Client: I have a nanobody designed against a cytotoxin from unclassified Candidatus Aminicenantes.

The target, possibly one domain of the protein, is: MRSKEPLKLTLTERFKKSALELGPEERAKLKKQIGLLAADPRHPSLRVKKIKGTGSIFEARVDRDIRFTFEFGGRYEIILRVVGPHDPTLKKP

The starting binder is: QVQLQESGGGLVQPGGSLRLSCAASGSTVSSAMVGWYRQAPGKQREPVAISYTDSPPEYAEPVKGRFTISRDNAQNKVYLQMNSLKPEDTAVYYCWLYDDNIGYASWGQGTQVTVSS

Modelled complex:
């Protein structure tokens, strides 16, 4: 069911710092994926899934090698936590 | 505040065509991600088409080759040209816009498309 309230994205300082460490191509892909997440967290290209062993942290795909993590900050908020290479990102999400 | 208004829906016979329009205010279409979703009765909302600022558009598999998303930057509008319509295309069609300077996606109220004999 479509929500009438927009999903607000909140970028943590950790997320902003990690995003600046990406190359330009990866940052452009990240911006596309963030827009898709804001519109529809269930969009197939995001491949959203909950991270095992966490209470409420989810991963989403930027490309083959890059992931980002997020959590819901309530009914209409998504909090972006970190972005980076697959293994380090999922080890400390 | 971004506002989106869809128009161009209606009743059409199978094999027919419609062009949906989405008029935007409060944001500039040329610099935003824009797209169309649809929701058929009793089904979940599904993506139809997405237009990026710097990449070719993407389409859902059932509509590839039949639907075309486009922009009119001068009028600040987004279009969905729908050809070879089938009864399965019957749904409410919603446009959406995401501008990373705003930090959330905006949605229109929807326009009904009905494909029926």
């Amino acid at each position: 069911m479509r929500s009438k309230e927009p999903l607000k994205l909140t970028l943590t300082e950790r997320f902003k710092k990690s995003a600046l460490e990406l190359g330009p191509e990866e940052r452009a892909k990240l911006k596309k994926q963030i827009g898709l997440l804001a519109a529809d967290p269930r969009h197939p290209s995001l491949r959203v899934k909950k991270i095992k062993g966490t209470g409420s942290i989810f991963e989403a795909r930027v490309d083959r090698d890059i992931r980002f993590t997020f959590e819901f900050g309530g009914r209409y908020e998504i909090i972006l936590r970190v972005v980076g290479p697959h293994d380090p990102t999922l080890k400390k999400p | 505040q971004v506002q989106l208004q869809e128009s161009g829906g209606g009743l059409v016979q199978p094999g027919g065509s419609l062009r949906l329009s989405c008029a935007a205010s409060g944001s500039t279409v040329s610099s935003a991600m824009v797209g169309w979703y649809r929701q058929a009765p009793g089904k979940q909302r599904e993506p139809v088409a997405i237009s990026y600022t710097d990449s070719p558009p993407e389409y859902a598999e059932p509509v590839k080759g039949r639907f075309t998303i486009s922009r009119d930057n001068a009028q600040n509008k987004v279009y969905l040209q729908m050809n070879s319509l089938k009864p399965e295309d019957t749904a409410v069609y919603y446009c959406w816009l995401y501008d990373d300077n705003i930090g959330y996606a905006s949605w229109g109220q929807g326009t009904q498309v009905t494909v029926s004999s």

How does it sit?

Consultant: The structures and binding outcomes here are all computed predictions, not measurements. Numbering is sequential along each chain, with no antibody scheme.

The binder lies against a target helix. Its CDR1 Met33 rests on target Lys32, Gly35 and Leu36, while CDR2 Tyr52 touches that lysine and Ser55 hydrogen-bonds to it. In CDR3, Tyr98 spans target Leu9, Gly35 and Ala38, Gly103 pairs backbones with the target strand at Leu9, and Tyr104 meets target Pro6. Binder Trp96, Ala105 and Trp107 gather around target Ala39. From the framework, Tyr37 hydrogen-bonds to target Asp40, and Pro47 touches target His43.

Client: I'm thinking about Asp54Ser. Worth it?

Consultant: Probably not; binding is predicted to fall below the starting design's. This CDR2 aspartate only grazes target Lys32, and serine makes no lasting contact. Binder Tyr37 also loses its hydrogen bond to target Asp40. A negative charge near the lysine may help even without close contact.

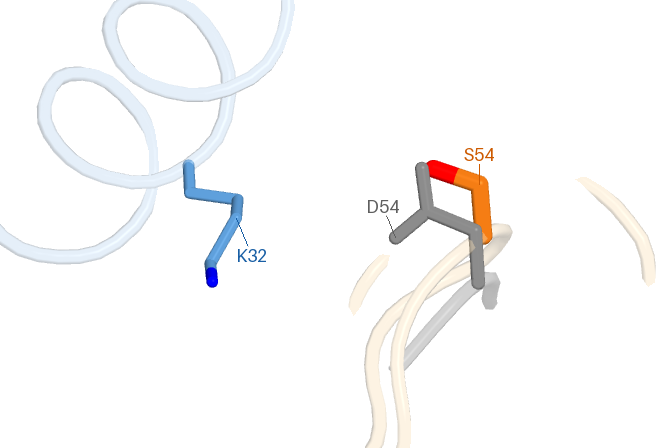
Asp54Ser beside target Lys32, with the old side chain gray, the new one orange and the target blue. Throughout, dashed lines are the polar contacts of just the one model drawn; the text follows the consensus of the predictions, so the two can differ.

Client: Does Ile102Met make this a better binder?

Consultant: No, it's predicted to be about the same. Neither side chain keeps steady contact with the target from this CDR3 position, which probably explains the indifference. The starting design remains the running best.

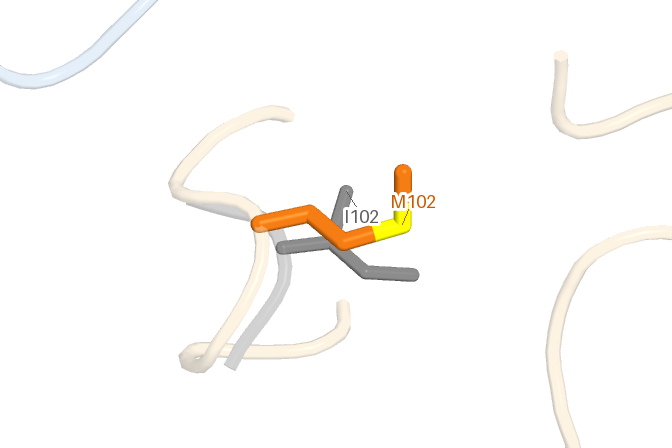
Ile102Met, with no target residue near enough to draw.

Client: Following Met33Tyr, how does the mutant compare with the running best?

Consultant: It's predicted to bind far worse. Methionine lies over target Lys32, Gly35 and Leu36, whereas with tyrosine no reliable bound arrangement emerges. A flexible chain can mould itself to that helix face, and a rigid ring may not fit.

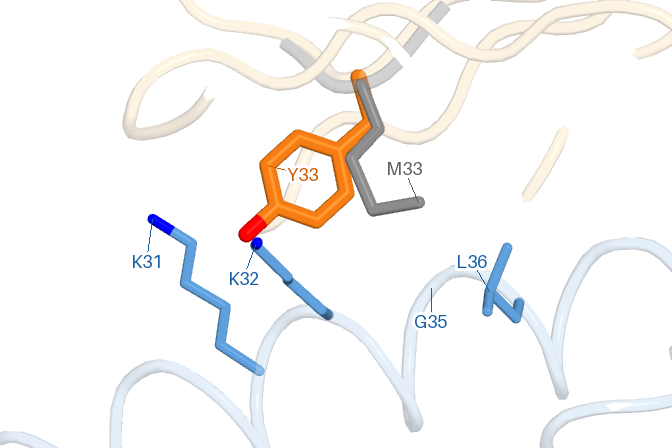
Met33Tyr with target Lys31, Lys32, Gly35 and Leu36.

Client: Would Ala105Arg leave it binding any differently?

Consultant: Yes, more weakly, by prediction. Alanine sits against target Ala38 and Ala39. Arginine touches target Leu7 and Ala38 and hydrogen-bonds with both backbones, and binder Glu58 gains a hydrogen bond to target His43. However, binder Pro47 leaves that histidine and binder Trp107 leaves target Ala39. Accommodating the long chain may cost more than the new bonds return.

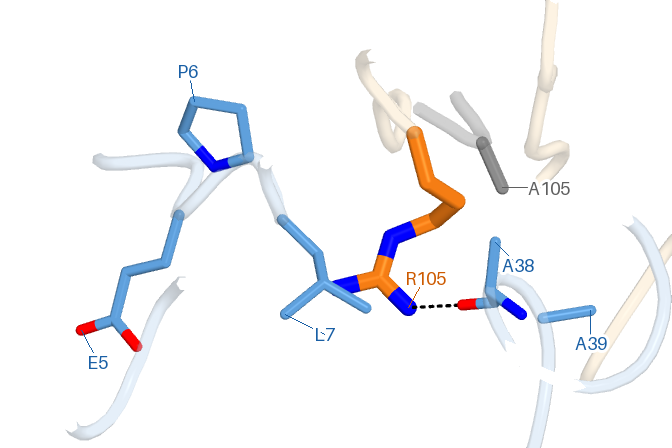
Ala105Arg with target Glu5, Pro6, Leu7, Ala38 and Ala39.

Client: Would Met33Glu/Gly103Leu hurt how it sticks?

Consultant: Yes, it's predicted to hurt badly. Met33 covers the target helix and Gly103 pairs with the target strand, but this mutant can't be placed with confidence. Burying a charge beside target Leu36 is a plausible cause, though the edits can't be judged separately.

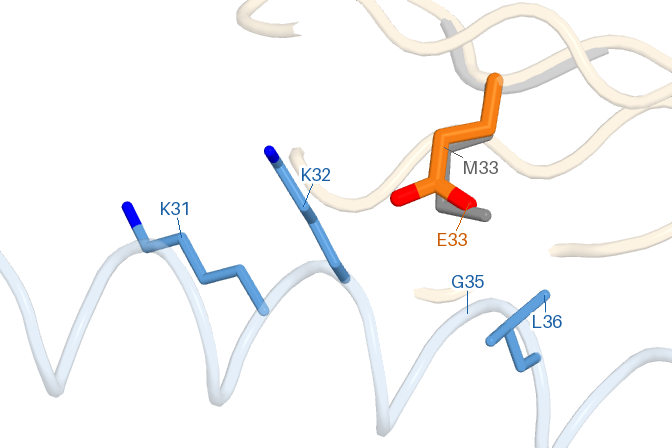
Met33Glu overlaid on the earlier pose, with target Lys31, Lys32, Gly35 and Leu36.

Client: I was wondering whether Met33Tyr/Ala105Trp makes it a weaker binder.

Consultant: Yes, a far weaker one is expected. The original residues both lie against the target helix, and their bulky replacements yield no convincing complex. Met33Tyr does that alone, so this says little about the tryptophan.

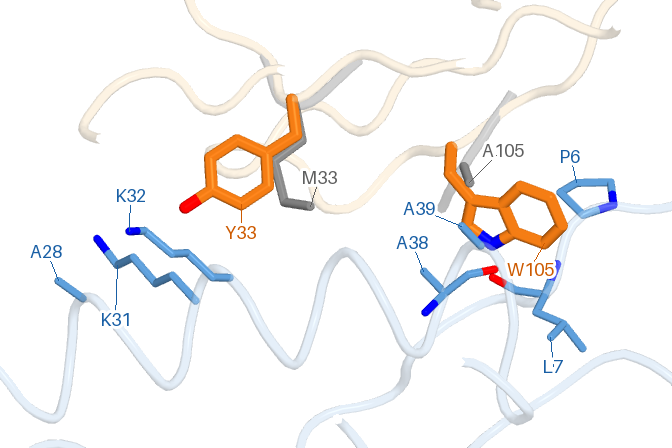
Met33Tyr/Ala105Trp overlaid on the earlier pose, with target residues including Leu7, Lys32, Ala38 and Ala39.

Client: Is Tyr98Asn worth making?

Consultant: Probably not; predicted binding drops steeply. The tyrosine bridges target Leu9 on the strand and Gly35 and Ala38 on the helix. With asparagine, the binder finds no dependable position. A small polar group presumably can't cover that nonpolar patch.

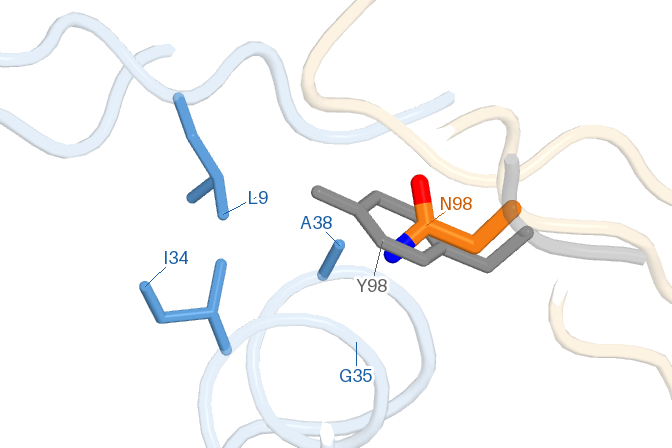
Tyr98Asn with target Leu9, Ile34, Gly35 and Ala38.

Client: Does Gly103Lys make it a better binder?

Consultant: Yes, the prediction says it does. The backbone hydrogen bond to target Leu9 survives, and the new side chain lies along target Leu9 and Leu11. Lysine's hydrocarbon stem can cover leucines while its charged tip stays in water, which may explain the gain. Elsewhere, binder Asp100 reaches target Lys31, and binder Tyr37 trades target Asp40 for Ala39. This mutant becomes the running best.

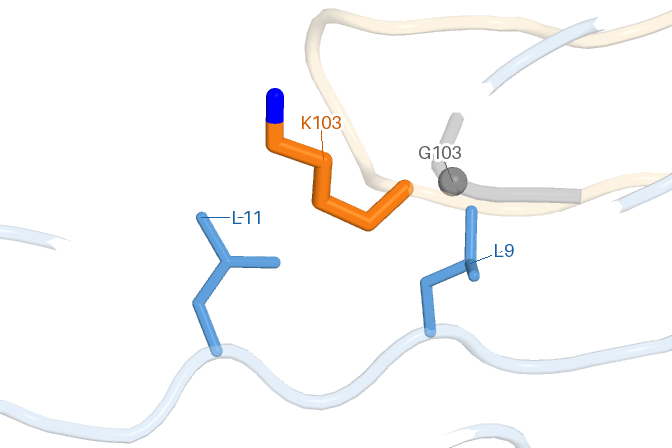
Gly103Lys with target Leu9 and Leu11.

Client: Following Tyr98Asp, how does it compare with that running best?

Consultant: Its modelled binding is far worse. The ring here touches target Leu9, Ile34, Gly35 and Ala38, while aspartate leaves the docking uncertain. As with asparagine, the likely problem is lost coverage, perhaps compounded by charge in a greasy site.

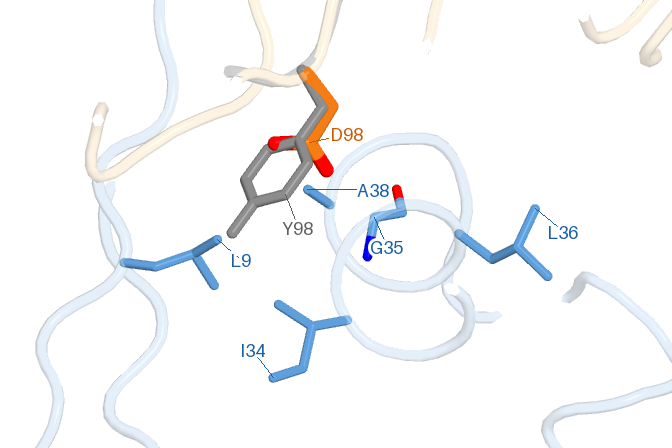
Tyr98Asp overlaid on the earlier pose, with target Leu9, Ile34, Gly35, Leu36 and Ala38.

Client: Would Ser55Phe leave it binding any differently?

Consultant: Yes, much more strongly, by prediction. Serine's hydrogen bond to target Lys32 gives way to a ring resting on target Ala28, Lys29 and Lys32. The alanine and lysine stems seem to offer a nonpolar shelf that rewards coverage more than an exposed hydrogen bond. Nearby, binder Tyr52 gains contact with target Leu36. The edit joins Gly103Lys in the running best.

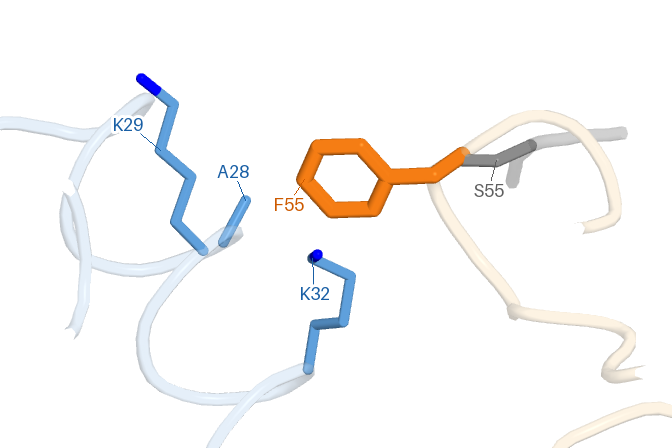
Ser55Phe with target Ala28, Lys29 and Lys32.

Client: Would Ile50Phe/Tyr104Lys hurt?

Consultant: Yes, it's predicted to hurt a great deal. In CDR2, isoleucine skims target Leu36 and His43, and phenylalanine settles on that leucine. In CDR3, tyrosine touches target Pro6 and Lys8, while lysine keeps only the proline. Binder Glu58 swaps its hydrogen bond with target His43 for a salt bridge with target Lys32. Repulsion from target Lys8 or crowding by the new ring could be responsible; neither edit is isolated.

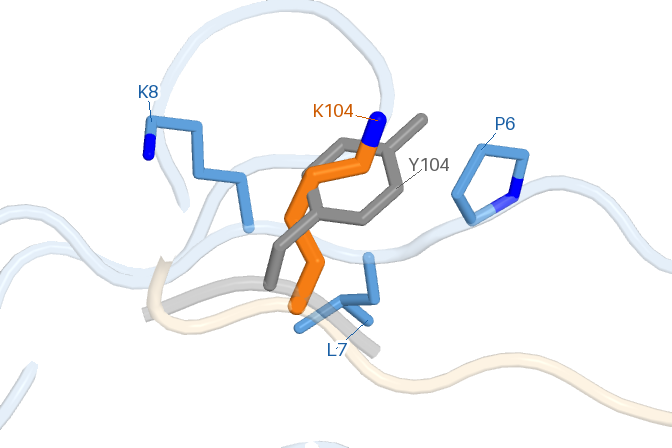
Tyr104Lys with target Pro6, Leu7 and Lys8.

Client: Could you tell me if Asp100His makes it weaker?

Consultant: Yes, much weaker in the prediction. Either residue touches target Lys31 from CDR3, but histidine lacks the negative charge that probably suits that lysine. Binder Glu58 also loses its hydrogen bond to target His43, and binder Trp107 its contact with target Lys4.

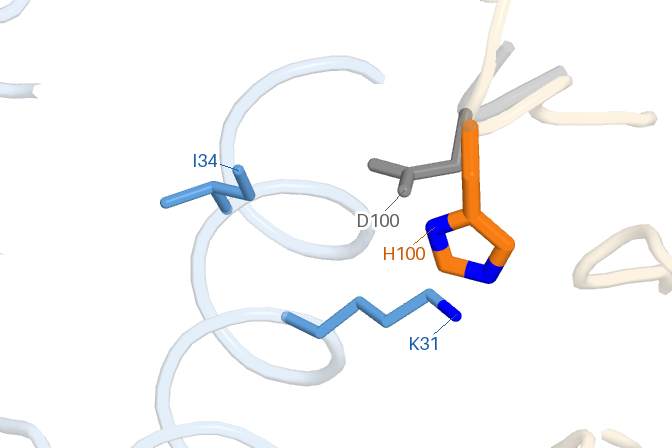
Asp100His with target Lys31 and Ile34.

Client: I'm considering Ala105Asp. Worth it?

Consultant: Probably not; binding is expected to fall. In the running best, alanine pairs backbones with target Leu7 and touches target Ala38. Aspartate keeps the Ala38 contact and bonds to Leu7's backbone, but the backbone-to-backbone pairing goes. Taken with arginine, this suggests a preference for something small and uncharged.

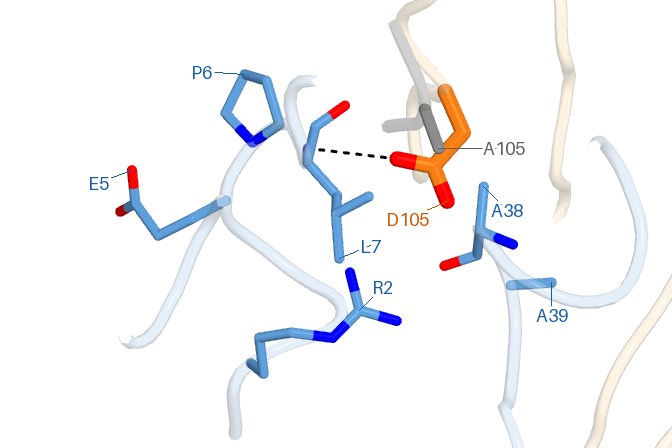
Ala105Asp with target residues including Arg2, Glu5, Leu7 and Ala38.

Client: Does Tyr98Val make it a better binder?

Consultant: No, a far worse one is predicted. In place of tyrosine's contacts with target Leu9, Gly35 and Ala38, there is no trustworthy fit. Valine is nonpolar but short, so greasiness alone seems insufficient without the ring's reach.

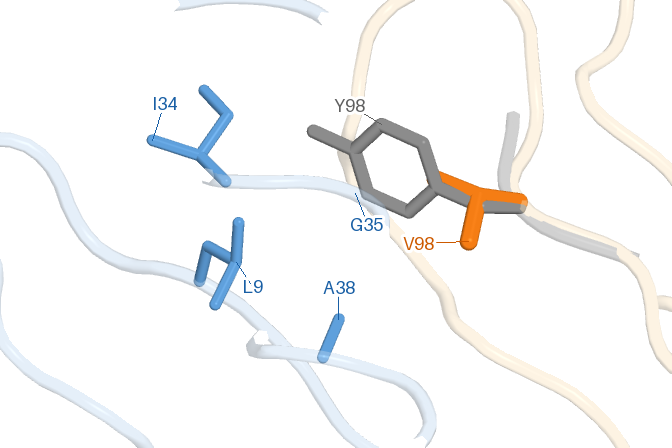
Tyr98Val overlaid on the earlier pose, with target Leu9, Ile34, Gly35 and Ala38.

Client: Following Trp96Phe/Tyr104Leu, how does the mutant compare?

Consultant: It's predicted to bind better than the running best. Phenylalanine keeps tryptophan's contact with target Ala39, and leucine keeps tyrosine's with target Pro6 and Lys8. Binder Arg45 leaves target Ser3. These contacts don't explain the gain, and neither edit can take sole credit. Both are carried forward.

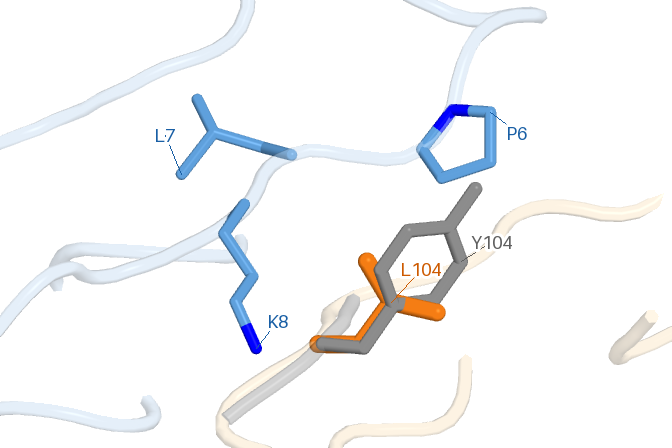
Tyr104Leu with target Pro6, Leu7 and Lys8.

Client: On this running best, would Ala105Asp change binding?

Consultant: Yes, predicted binding is far weaker. Alanine still pairs with target Leu7 and touches target Ala38, but aspartate now leaves no credible complex. That again suggests a snug site, though the contacts don't show why the penalty grows.

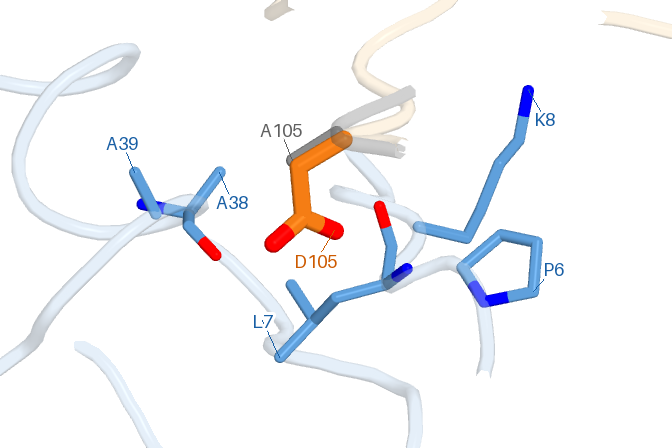
Ala105Asp overlaid on the earlier pose, with target Pro6, Leu7, Lys8, Ala38 and Ala39.

Client: Which design comes out best overall?

Consultant: The one carrying Ser55Phe/Trp96Phe/Gly103Lys/Tyr104Leu. Its interface is confidently modelled, and it's predicted to bind far better than the start.

Its sequence is: QVQLQESGGGLVQPGGSLRLSCAASGSTVSSAMVGWYRQAPGKQREPVAISYTDFPPEYAEPVKGRFTISRDNAQNKVYLQMNSLKPEDTAVYYCFLYDDNIKLASWGQGTQVTVSS

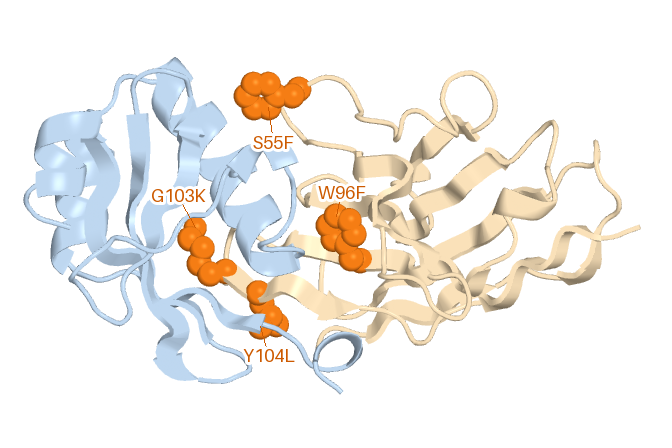
The whole final complex, with the target pale blue, the binder pale orange and side chains that differ from the start as orange spheres.

Client: So what does this target want from a binder?

Consultant: The predictions favor nonpolar coverage of its helix together with backbone pairing along its strand. On the helix, that means a flexible binder Met33 over target Gly35 and Leu36, an aromatic binder Phe55 over target Ala28, Lys29 and Lys32, and an acidic binder Asp100 beside target Lys31. The ring of binder Tyr98 links helix to strand.

Along the strand, they favor binder Lys103 and Ala105 pairing with target Leu9 and Leu7 respectively, the first with a long stem over the nearby leucines, the second small and neutral. Binder Phe96 and Leu104 are favored as a pair, while binder position 102 accepts isoleucine or methionine.

In the binder, they argue against tyrosine at 33, smaller residues at 98, charges at 105, and removing the acid at 54 or 100. Met33Glu/Gly103Leu and Ile50Phe/Tyr104Lys are disfavored as combinations. Extra hydrogen bonds alone don't guarantee better predicted binding.